Mutating an antibody Fv against a Rubritalea S1-like domain-containing protein

Target, the S1-like domain-containing protein from Rubritalea (possibly a single domain of it): MKDAPIRTTATITAKRDDGETFIVTLPNGKTSLGHSQIKHKDYRDSLEIGDTVTVEMTPFDFEKARIIPTPAE

Starting Fv, with each chain numbered sequentially: VH: QVQLPESGPRLVKPSETLSLTCSVSGESISNSFQYWTWIRQHPGKGLEWIGNIQYSGSANYSPSLKTRLTISIDTSKNQFYLRLNSATAADTAVYYCARLRVVMDKDRGIYVMFDVWGQGTTVTVSS VL: DIVMTQSPLSLPVTPGEPASISCRSSQSLVRSDGNSYLDWYLQKPGQSPQLLIYLASNRASGVPDRFSGSGSGTYFTLKISRVEAEDVGVYYCMQNFQSPLTFGQGTKVEIK

The two are predicted to dock like this:
């Protein structure tokens, strides 16, 4: 059973050499490795440095951040 | 400030369901950065993590209790609950609710800690 | 499950003297960020547990300087440089490296 994730905002601060992952800066100023699911490829490809995104992070694995599309209201 | 009083019956008969409530005051439980936790302490033994729940309703359980255990949350009442089916004498313990807080710190990064505990309630399982 | 083993389980002390408690985990508690995910809690008589040390070596807010934590990986130590009467109670190490969270058996510190 997976722990429910925390959700927080982050800023895209770099795109990594693999073209699929990002460096995101979290509210505490630390960076994390940002990634998204393959099903969100079009959203991922729209991201630019400076964009604010929503990320999910699970307890006990906070060095990774899953970038999710901004949820509808 | 934040307080976590536990409540519920103090005596439970064997085979019946142990049910407890944790009432959270001083803050809303509708926050993804906290995991609302049950921990128990058996007579003459140490602390045992039972499980937790996040405001979303997603729960995680100790493998040893998972088949008998349900943890639930009601955000409108600012409460979360413990239900342990088929109680036995081995379930006699002091039960605590506790807040596992996710901290985002610029020096140490992201980590968790139990920073607030209830006063504990003793539950005895006996005929 | 990660097994946490404390030693000693009972520690009679004389006020003013040092005390040391060890904690061993059945697997490493270090993640790639370099932190060891090991906390220390104190449960004073008649009270709920309270946090003393987080991430192996960091004192929680309000915890006196006489408490210090050290260690990494699988072996950790809590030291009290000069024990005071208010330090009696049961000390627990706890890993929050992975679920389920697990505690050591506790070390009862009491005045002899």
């Amino acid at each position: 059973m997976k722990d429910a994730p925390i959700r927080t905002t982050a800023t895209i601060t770099a795109k990594r050499d693999d073209g699929e992952t990002f460096i995101v800066t979290l509210p505490n100023g630390k960076t994390s490795l940002g990634h998204s699911q393959i099903k969100h490829k079009d959203y991922r490809d729209s991201l630019e440095i400076g964009d604010t995104v929503t990320v999910e992070m699970t307890p006990f694995d906070f060095e990774k951040a899953r970038i999710i599309p901004t949820p509808a209201e | 400030q934040v307080q976590l009083p536990e409540s519920g019956p103090r005596l439970v008969k064997p085979s019946e369901t142990l049910s407890l409530t944790c009432s959270v005051s001083g803050e809303s439980i509708s926050n993804s950065f906290q995991y609302w936790t049950w921990i128990r302490q058996h007579p003459g033994k140490g602390l045992e993590w039972i499980g937790n729940i996040q405001y979303s309703g997603s729960a995680n359980y100790s493998p040893s209790l998972k088949t008998r255990l349900t943890i639930s949350i009601d955000t409108s009442k600012n409460q979360f609950y413990l239900r342990l089916n088929s109680a036995t004498a081995a379930d006699t313990a002091v039960y605590y609710c506790a807040r596992l807080r996710v901290v985002m710190d610029k020096d140490r990064g992201i980590y968790v800690m139990f920073d607030v505990w209830g006063q504990g309630t003793t539950v005895t399982v006996s005929s | 499950d990660i097994v946490m083993t404390q030693s000693p389980l009972s520690l009679p002390v004389t006020p003013g003297e040092p005390a040391s408690i060890s904690c061993r985990s059945s697997q490493s508690l270090v993640r790639s960020d370099g932190n060891s995910y090991l906390d220390w809690y104190l449960q004073k008589p008649g009270q709920s547990p309270q946090l003393l040390i987080y991430l192996a070596s960091n004192r929680a807010s309000g915890v006196p300087d006489r408490f210090s934590g050290s260690g990494s990986g699988t072996y950790f130590t809590l030291k009290i440089s000069r024990v005071e009467a208010e330090d009696v109670g049961v000390y627990y190490c706890m890993q929050n490296f992975q679920s389920p969270l697990t505690f050591g058996q506790g070390t009862k510190v009491e005045i002899k």

Every structure and binding effect described here was predicted by computation, not measured.

Mutant 1. Heavy-chain Gly109Ser altered a CDR-H3 glycine that only grazed target Asn28 and Lys30. The mutation was a predicted gain for binding and became the incumbent. The Ser109 backbone hydrogen-bonded to Asn28, and heavy-chain Arg108 settled against target Gly29 and Lys30, although heavy-chain Met104 left target Leu26 and Pro27. Replacing a flexible glycine may have steadied the loop in a shape that suited this surface.

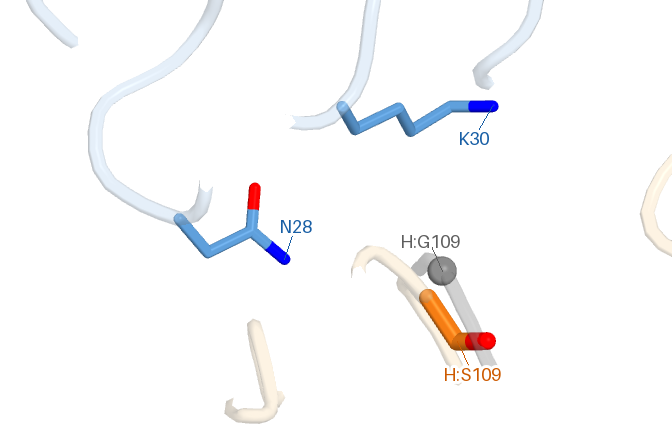
Heavy-chain Gly109Ser near target Asn28 and Lys30, with the old side chain gray, the new one orange and target residues blue. Only one of the repeated predictions is pictured each time, with dashes for its possible hydrogen bonds; the description keeps to bonds found in a majority of the models.

Mutant 2. Heavy-chain Ser109Arg put a long, charged side chain on the residue whose backbone bonded to target Asn28. With this mutation, the binder was predicted to bind equally well, and the incumbent stayed. Arg109 kept the same bond and added no contact of its own, suggesting that backbone shape mattered more here than side-chain identity.

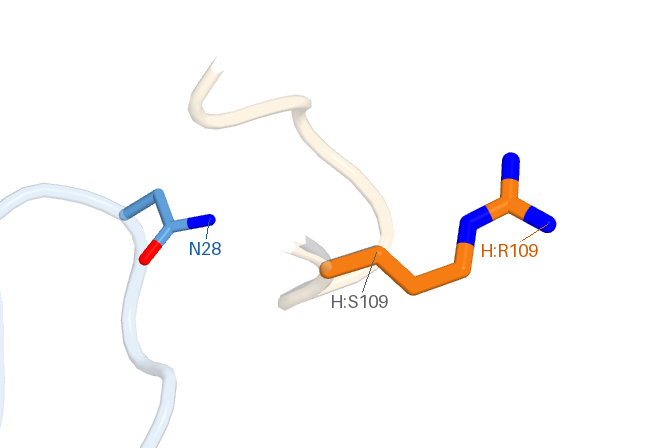
Heavy-chain Ser109Arg beside target Asn28.

Mutant 3. Heavy-chain Ser32Thr/Gly57Thr changed a CDR-H1 serine that lay against target Ile6 and hydrogen-bonded to the Arg7 backbone, along with a CDR-H2 glycine that had no stable target contact. The binder ended up with far worse predicted binding and could not be placed reliably on the target. Branching at position 32 might have crowded the target strand, or CDR-H2 might have needed its glycine; the effects were not separable.

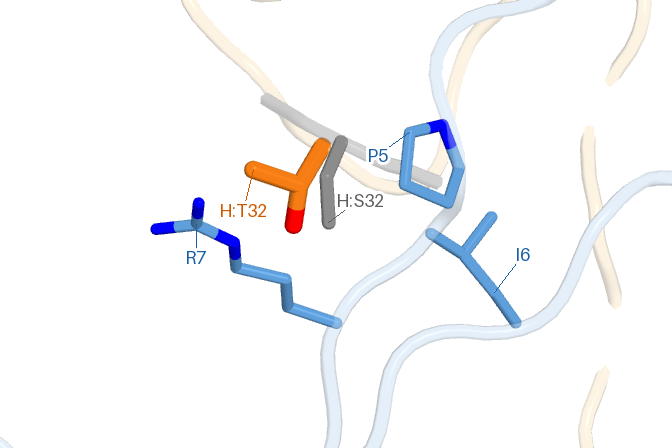
Heavy-chain Ser32Thr, laid onto the earlier design's pose, with target Pro5, Ile6 and Arg7.

Mutant 4. Light-chain Ser99Ala removed the hydroxyl from a CDR-L3 residue resting on target Phe60. The change was binding-neutral in the model and was not kept. Ala99 only brushed Phe60, while heavy-chain Tyr35 picked up contact with target Ala4 and Ile6. The serine hydroxyl apparently contributed little.

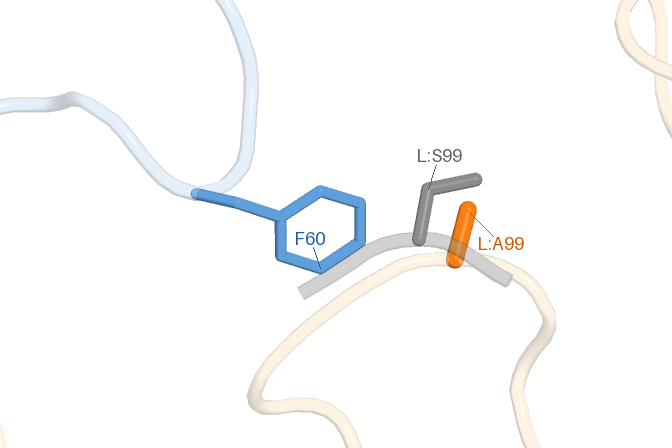
Light-chain Ser99Ala beside target Phe60.

Mutant 5. Heavy-chain Gln54Phe/Asn60Asp replaced two polar CDR-H2 residues: Gln54 touched target Ala4 and hydrogen-bonded to the Pro5 backbone, and Asn60 hydrogen-bonded to target Asp3. With both mutations made, the binder was expected to bind worse. Phe54 lay against Pro5 and Ile6, Asp60 made only glancing contacts, and both original hydrogen bonds disappeared. A carboxylate near Asp3 could have been repelled, but the ring might equally have been responsible.

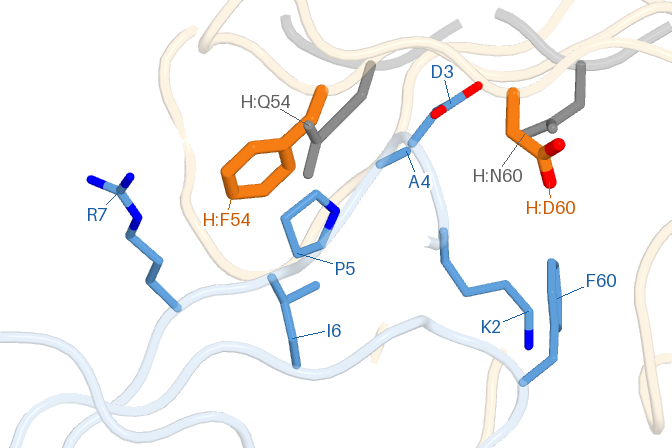
Heavy-chain Gln54Phe/Asn60Asp with target Lys2 through Arg7 and Phe60.

Mutant 6. Heavy-chain Phe33Asn exchanged a CDR-H1 ring that covered target Ile6 and Thr8 for a small amide. The binder came out binding far worse in the prediction, with no dependable pose. Asparagine probably offered too little nonpolar surface to cover this stretch of strand.

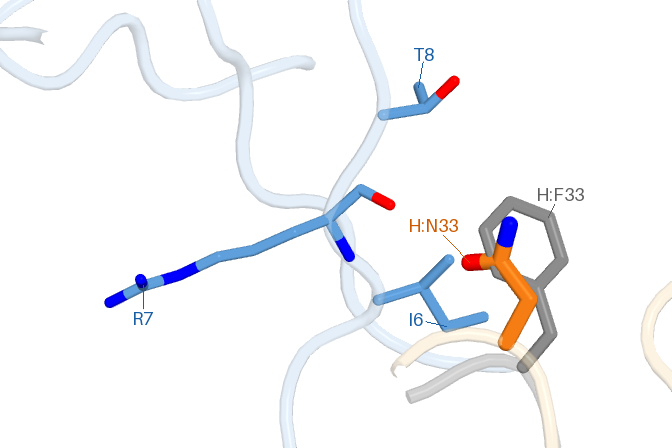
Heavy-chain Phe33Asn facing target Ile6, Arg7 and Thr8.

Mutant 7. Heavy-chain Val112Phe enlarged a CDR-H3 residue that sat against target Phe60 and Phe62. This was a predicted loss for binding. Phe112 kept those neighbors and also reached target Ile6 and Pro59, but heavy-chain Val102 lost touch with Phe62. The ring seemed to compete for occupied space, so wider contact did not mean a better fit.

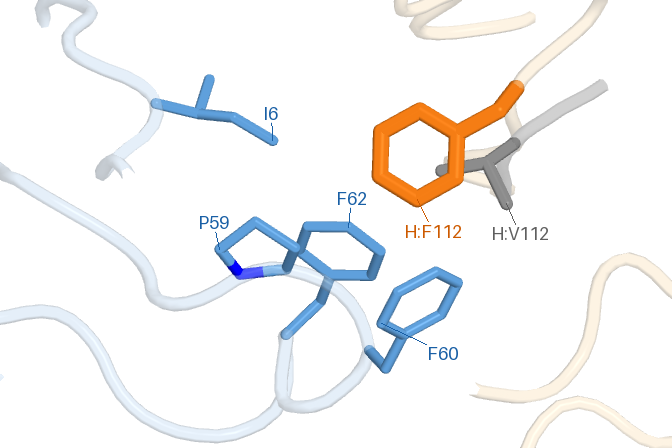
Heavy-chain Val112Phe among target Ile6, Pro59, Phe60 and Phe62.

Mutant 8. Heavy-chain Phe33Met swapped the ring over target Ile6 and Thr8 for a flexible, nonpolar chain. With methionine there, the binder was predicted to bind worse, though the drop was smaller than with asparagine. Met33 held on to Ile6 but not Thr8, so it likely reproduced only part of the ring's coverage.

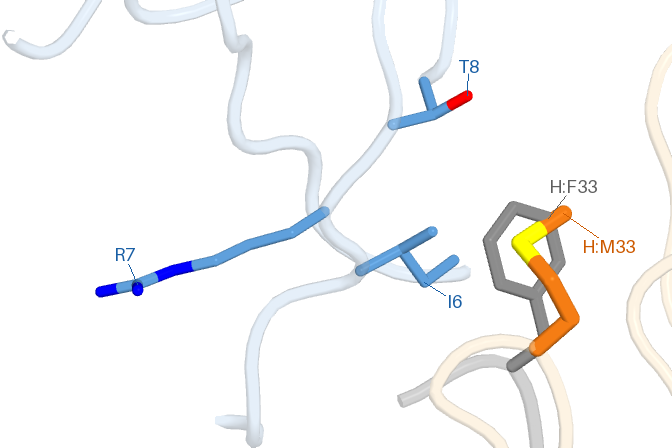
Heavy-chain Phe33Met facing target Ile6, Arg7 and Thr8.

Mutant 9. Heavy-chain Phe33Ile replaced the same ring on target Ile6 and Thr8 with a branched aliphatic side chain. Here the binder ended up far worse in computed binding, and its position on the target was uncertain. Hydrophobicity alone was evidently insufficient. Taken together, the substitutions suggested a need for reach and a broad face, which methionine partly supplied and the shorter isoleucine and asparagine did not.

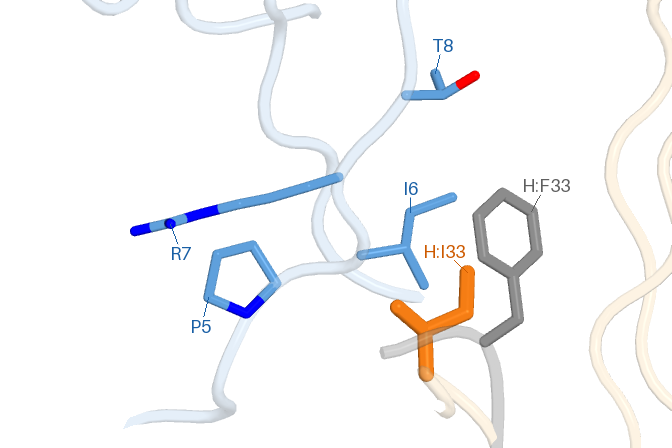
Heavy-chain Phe33Ile, laid onto the earlier design's pose, with target Pro5 through Thr8.

Mutant 10. Heavy-chain Gln54Leu/light-chain Ser99Leu replaced the glutamine that met target Ala4 and the Pro5 backbone, and the serine on target Phe60. The pair was a large predicted gain for binding and became the incumbent. Leu54 gave up the hydrogen bond but lay along Ala4, Pro5 and Ile6, while Leu99 spanned target Asp3 and Phe60. Heavy-chain Asn60 gained a hydrogen bond to the Ala4 backbone, and heavy-chain Tyr35 closed against Ala4 and Ile6. Better burial of these mostly nonpolar surfaces was the likely cause, though neither leucine was tested alone.

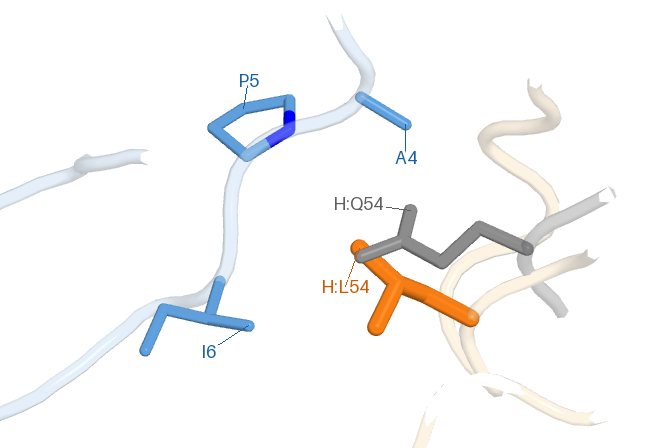
Heavy-chain Gln54Leu alongside target Ala4, Pro5 and Ile6.

Mutant 11. Heavy-chain Ile110Ser/light-chain Ser32Ala changed a CDR-H3 isoleucine nestled among target Lys30, Pro59 and Phe62, and a CDR-L1 serine hydrogen-bonded to target Glu63. When both were made, the binder was predicted to bind far worse, and no trustworthy complex emerged. The pair removed nonpolar bulk and a hydrogen-bonding hydroxyl from the same target loop, and either loss could have been decisive.

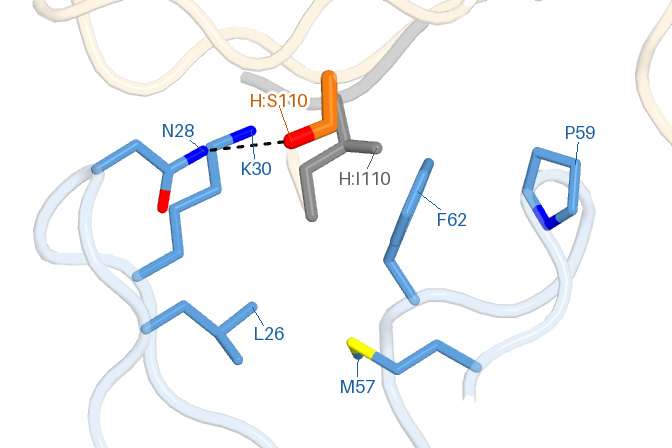
Heavy-chain Ile110Ser with target Leu26, Asn28, Lys30, Met57, Pro59 and Phe62.

Mutant 12. Heavy-chain Arg108Tyr replaced the CDR-H3 arginine lying along target Gly29 and Lys30. The binder ended up binding far worse in the model. Its pose shifted, with Tyr108 now against target Thr8, Leu26, Pro27 and Asn28. Heavy-chain Phe33 left Thr8, Tyr35 left Ile6 and Leu54 left Pro5. The ring appeared to find a different site at the expense of the grip on the target's N-terminal segment.

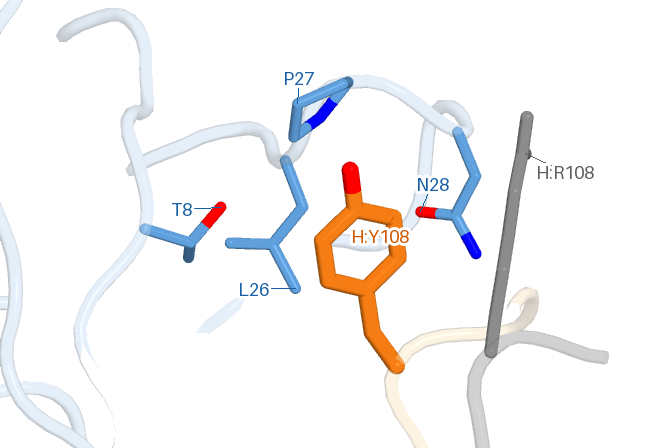
Heavy-chain Arg108Tyr with target Thr8, Leu26, Pro27 and Asn28, the old binder laid onto the new pose.

Mutant 13. Light-chain Arg31Ser shortened a CDR-L1 residue that hydrogen-bonded to the target Phe60 backbone and lay against Phe60 and Phe62. This was a large loss for predicted binding. Ser31 made no lasting contact, and light-chain Asp33 came close to the like-charged target Glu63. Arginine had probably served both to cover the aromatic loop and to offset the negative charge around it.

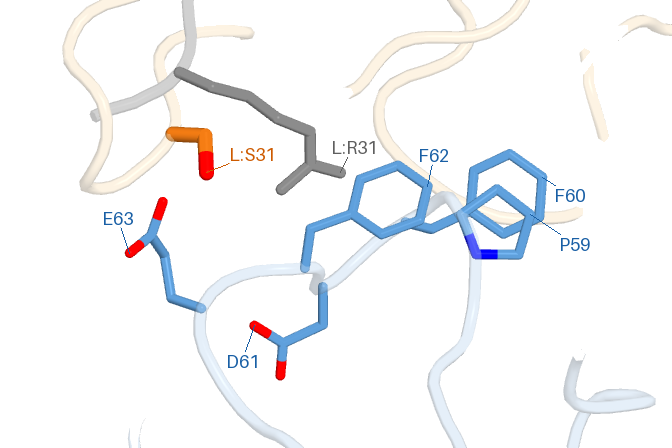
Light-chain Arg31Ser by the target loop from Pro59 to Glu63.

Mutant 14. Heavy-chain Asp105Thr changed a CDR-H3 residue whose backbone hydrogen-bonded to target Asn28. With threonine in place, the binder was expected to bind far worse. Yet the bond survived, and heavy-chain Met104 merely traded target Met57 for Thr8. The contacts did not explain so large a drop; aspartate may have helped to shape the loop.

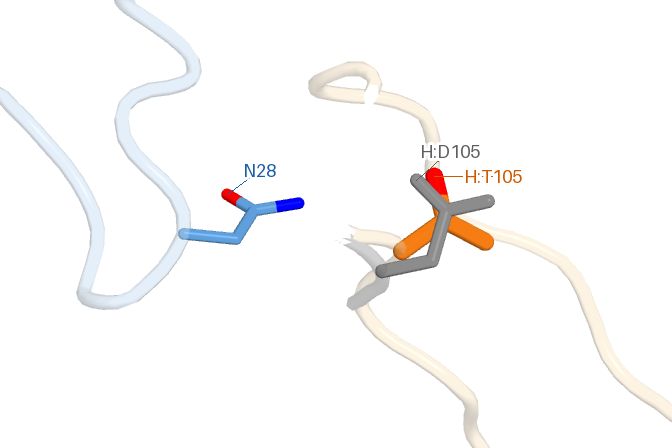
Heavy-chain Asp105Thr beside target Asn28.

Mutant 15. Heavy-chain Tyr35His replaced a CDR-H1 tyrosine that hydrogen-bonded to the target Ala4 backbone and touched Ala4, Ile6 and Pro59. The binder came out with far worse predicted binding and no well-defined placement. Histidine, shorter and more polar, probably could neither make the same bond nor fill the space between Ile6 and Pro59.

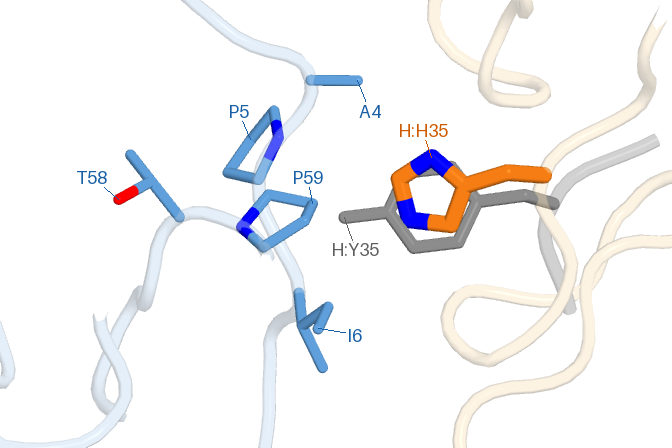
Heavy-chain Tyr35His with target Ala4, Pro5, Ile6, Thr58 and Pro59.

Mutant 16. Heavy-chain Tyr35Phe kept the ring against target Ile6 and Pro59 and removed only the hydroxyl that bonded to target Ala4. The mutation was a large computed loss for binding. Phe35 still touched Ile6 and Pro59 but lost Ala4 altogether, and heavy-chain Asn60 no longer nestled against Ala4. Together with the histidine result, this suggested that the site needed a hydrogen-bond donor held at tyrosine's full length.

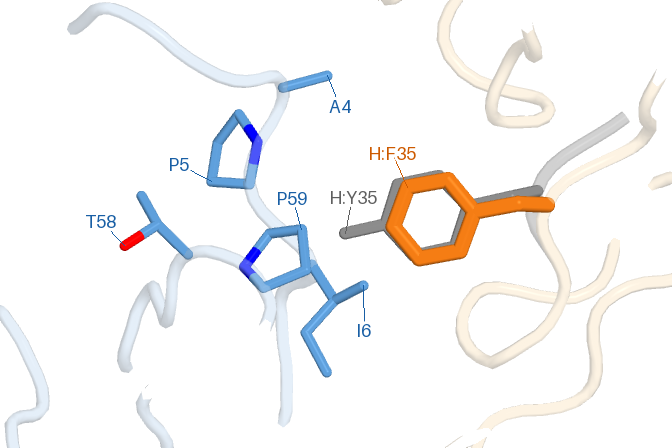
Heavy-chain Tyr35Phe with target Ala4, Pro5, Ile6, Thr58 and Pro59.

Mutant 17. Heavy-chain Gln34Tyr changed a CDR-H1 residue with no consistent target contact. With this mutation, the binder was predicted to bind better, and it became the incumbent. Tyr34 made no consistent contact either, and the rest of the interface was unchanged, leaving the gain unexplained by contacts. It might have braced the loop carrying heavy-chain Phe33 and Tyr35.

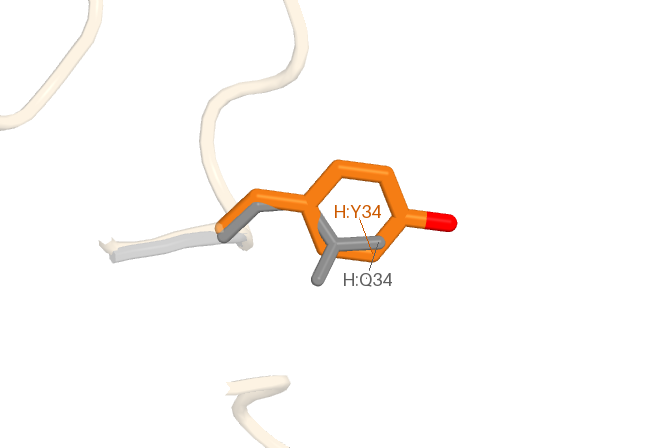
Heavy-chain Gln34Tyr, with no target residue close enough to be drawn.

Mutant 18. Heavy-chain Leu54Phe enlarged the CDR-H2 residue lying along target Ala4, Pro5 and Ile6. The binder ended up binding far worse in the prediction, and the complex could not be modelled with confidence. The rigid ring was probably too bulky for this spot. That agreed with mutant 5, although Phe54 had still found a pose in that different background.

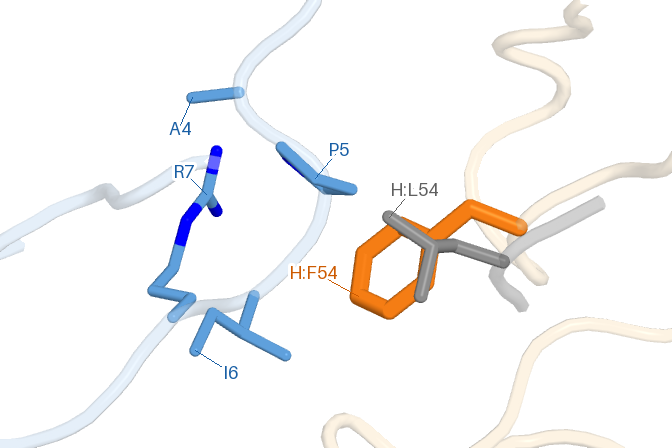
Heavy-chain Leu54Phe alongside target Ala4, Pro5, Ile6 and Arg7.

The best design overall was mutant 17, carrying heavy-chain Gln34Tyr/Gln54Leu/Gly109Ser and light-chain Ser99Leu. It was predicted to bind far better than the starting Fv, through a confidently modelled interface.

Final sequence: VH: QVQLPESGPRLVKPSETLSLTCSVSGESISNSFYYWTWIRQHPGKGLEWIGNILYSGSANYSPSLKTRLTISIDTSKNQFYLRLNSATAADTAVYYCARLRVVMDKDRSIYVMFDVWGQGTTVTVSS VL: DIVMTQSPLSLPVTPGEPASISCRSSQSLVRSDGNSYLDWYLQKPGQSPQLLIYLASNRASGVPDRFSGSGSGTYFTLKISRVEAEDVGVYYCMQNFQLPLTFGQGTKVEIK

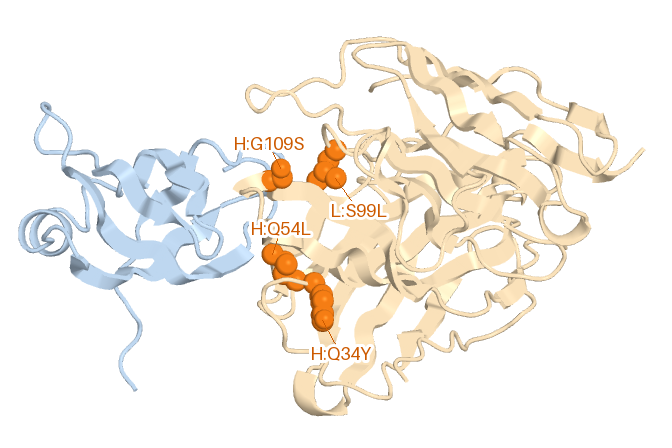
The whole final complex, with the target pale blue, the binder pale orange and side chains that differ from the start as orange spheres.

The predictions favored a binder that held three parts of this target. Along target Asp3 to Thr8, they favored a broad aromatic ring at heavy-chain 33 and tyrosine at heavy-chain 35, bridging Ile6 and Pro59 while bonding to the Ala4 backbone. Leucine suited heavy-chain 54, with its benefit seen only alongside light-chain Leu99. Heavy-chain Ser32 and Asn60 added hydrogen bonds to the target backbone.

At the target loop from Pro59 to Glu63, the predictions favored light-chain Arg31 and moderately sized aliphatic residues, notably heavy-chain Val112. Heavy-chain Ile110 and light-chain Ser32 also met this loop, but were tested only together. Around target Asn28 to Lys30, they favored CDR-H3 backbone hydrogen bonds, with serine or arginine over glycine at heavy-chain 109, aspartate at 105 and arginine at 108. Away from the contacts, tyrosine was preferred to glutamine at heavy-chain 34.

The predictions disfavored aromatic rings at heavy-chain 54, 108 and 112, removing the ring at heavy-chain 33 or the hydroxyl at 35, and shortening light-chain Arg31. Side chains that fitted the available space and preserved the bonds to target Ala4 and Phe60 fared better than those that simply touched more of the target.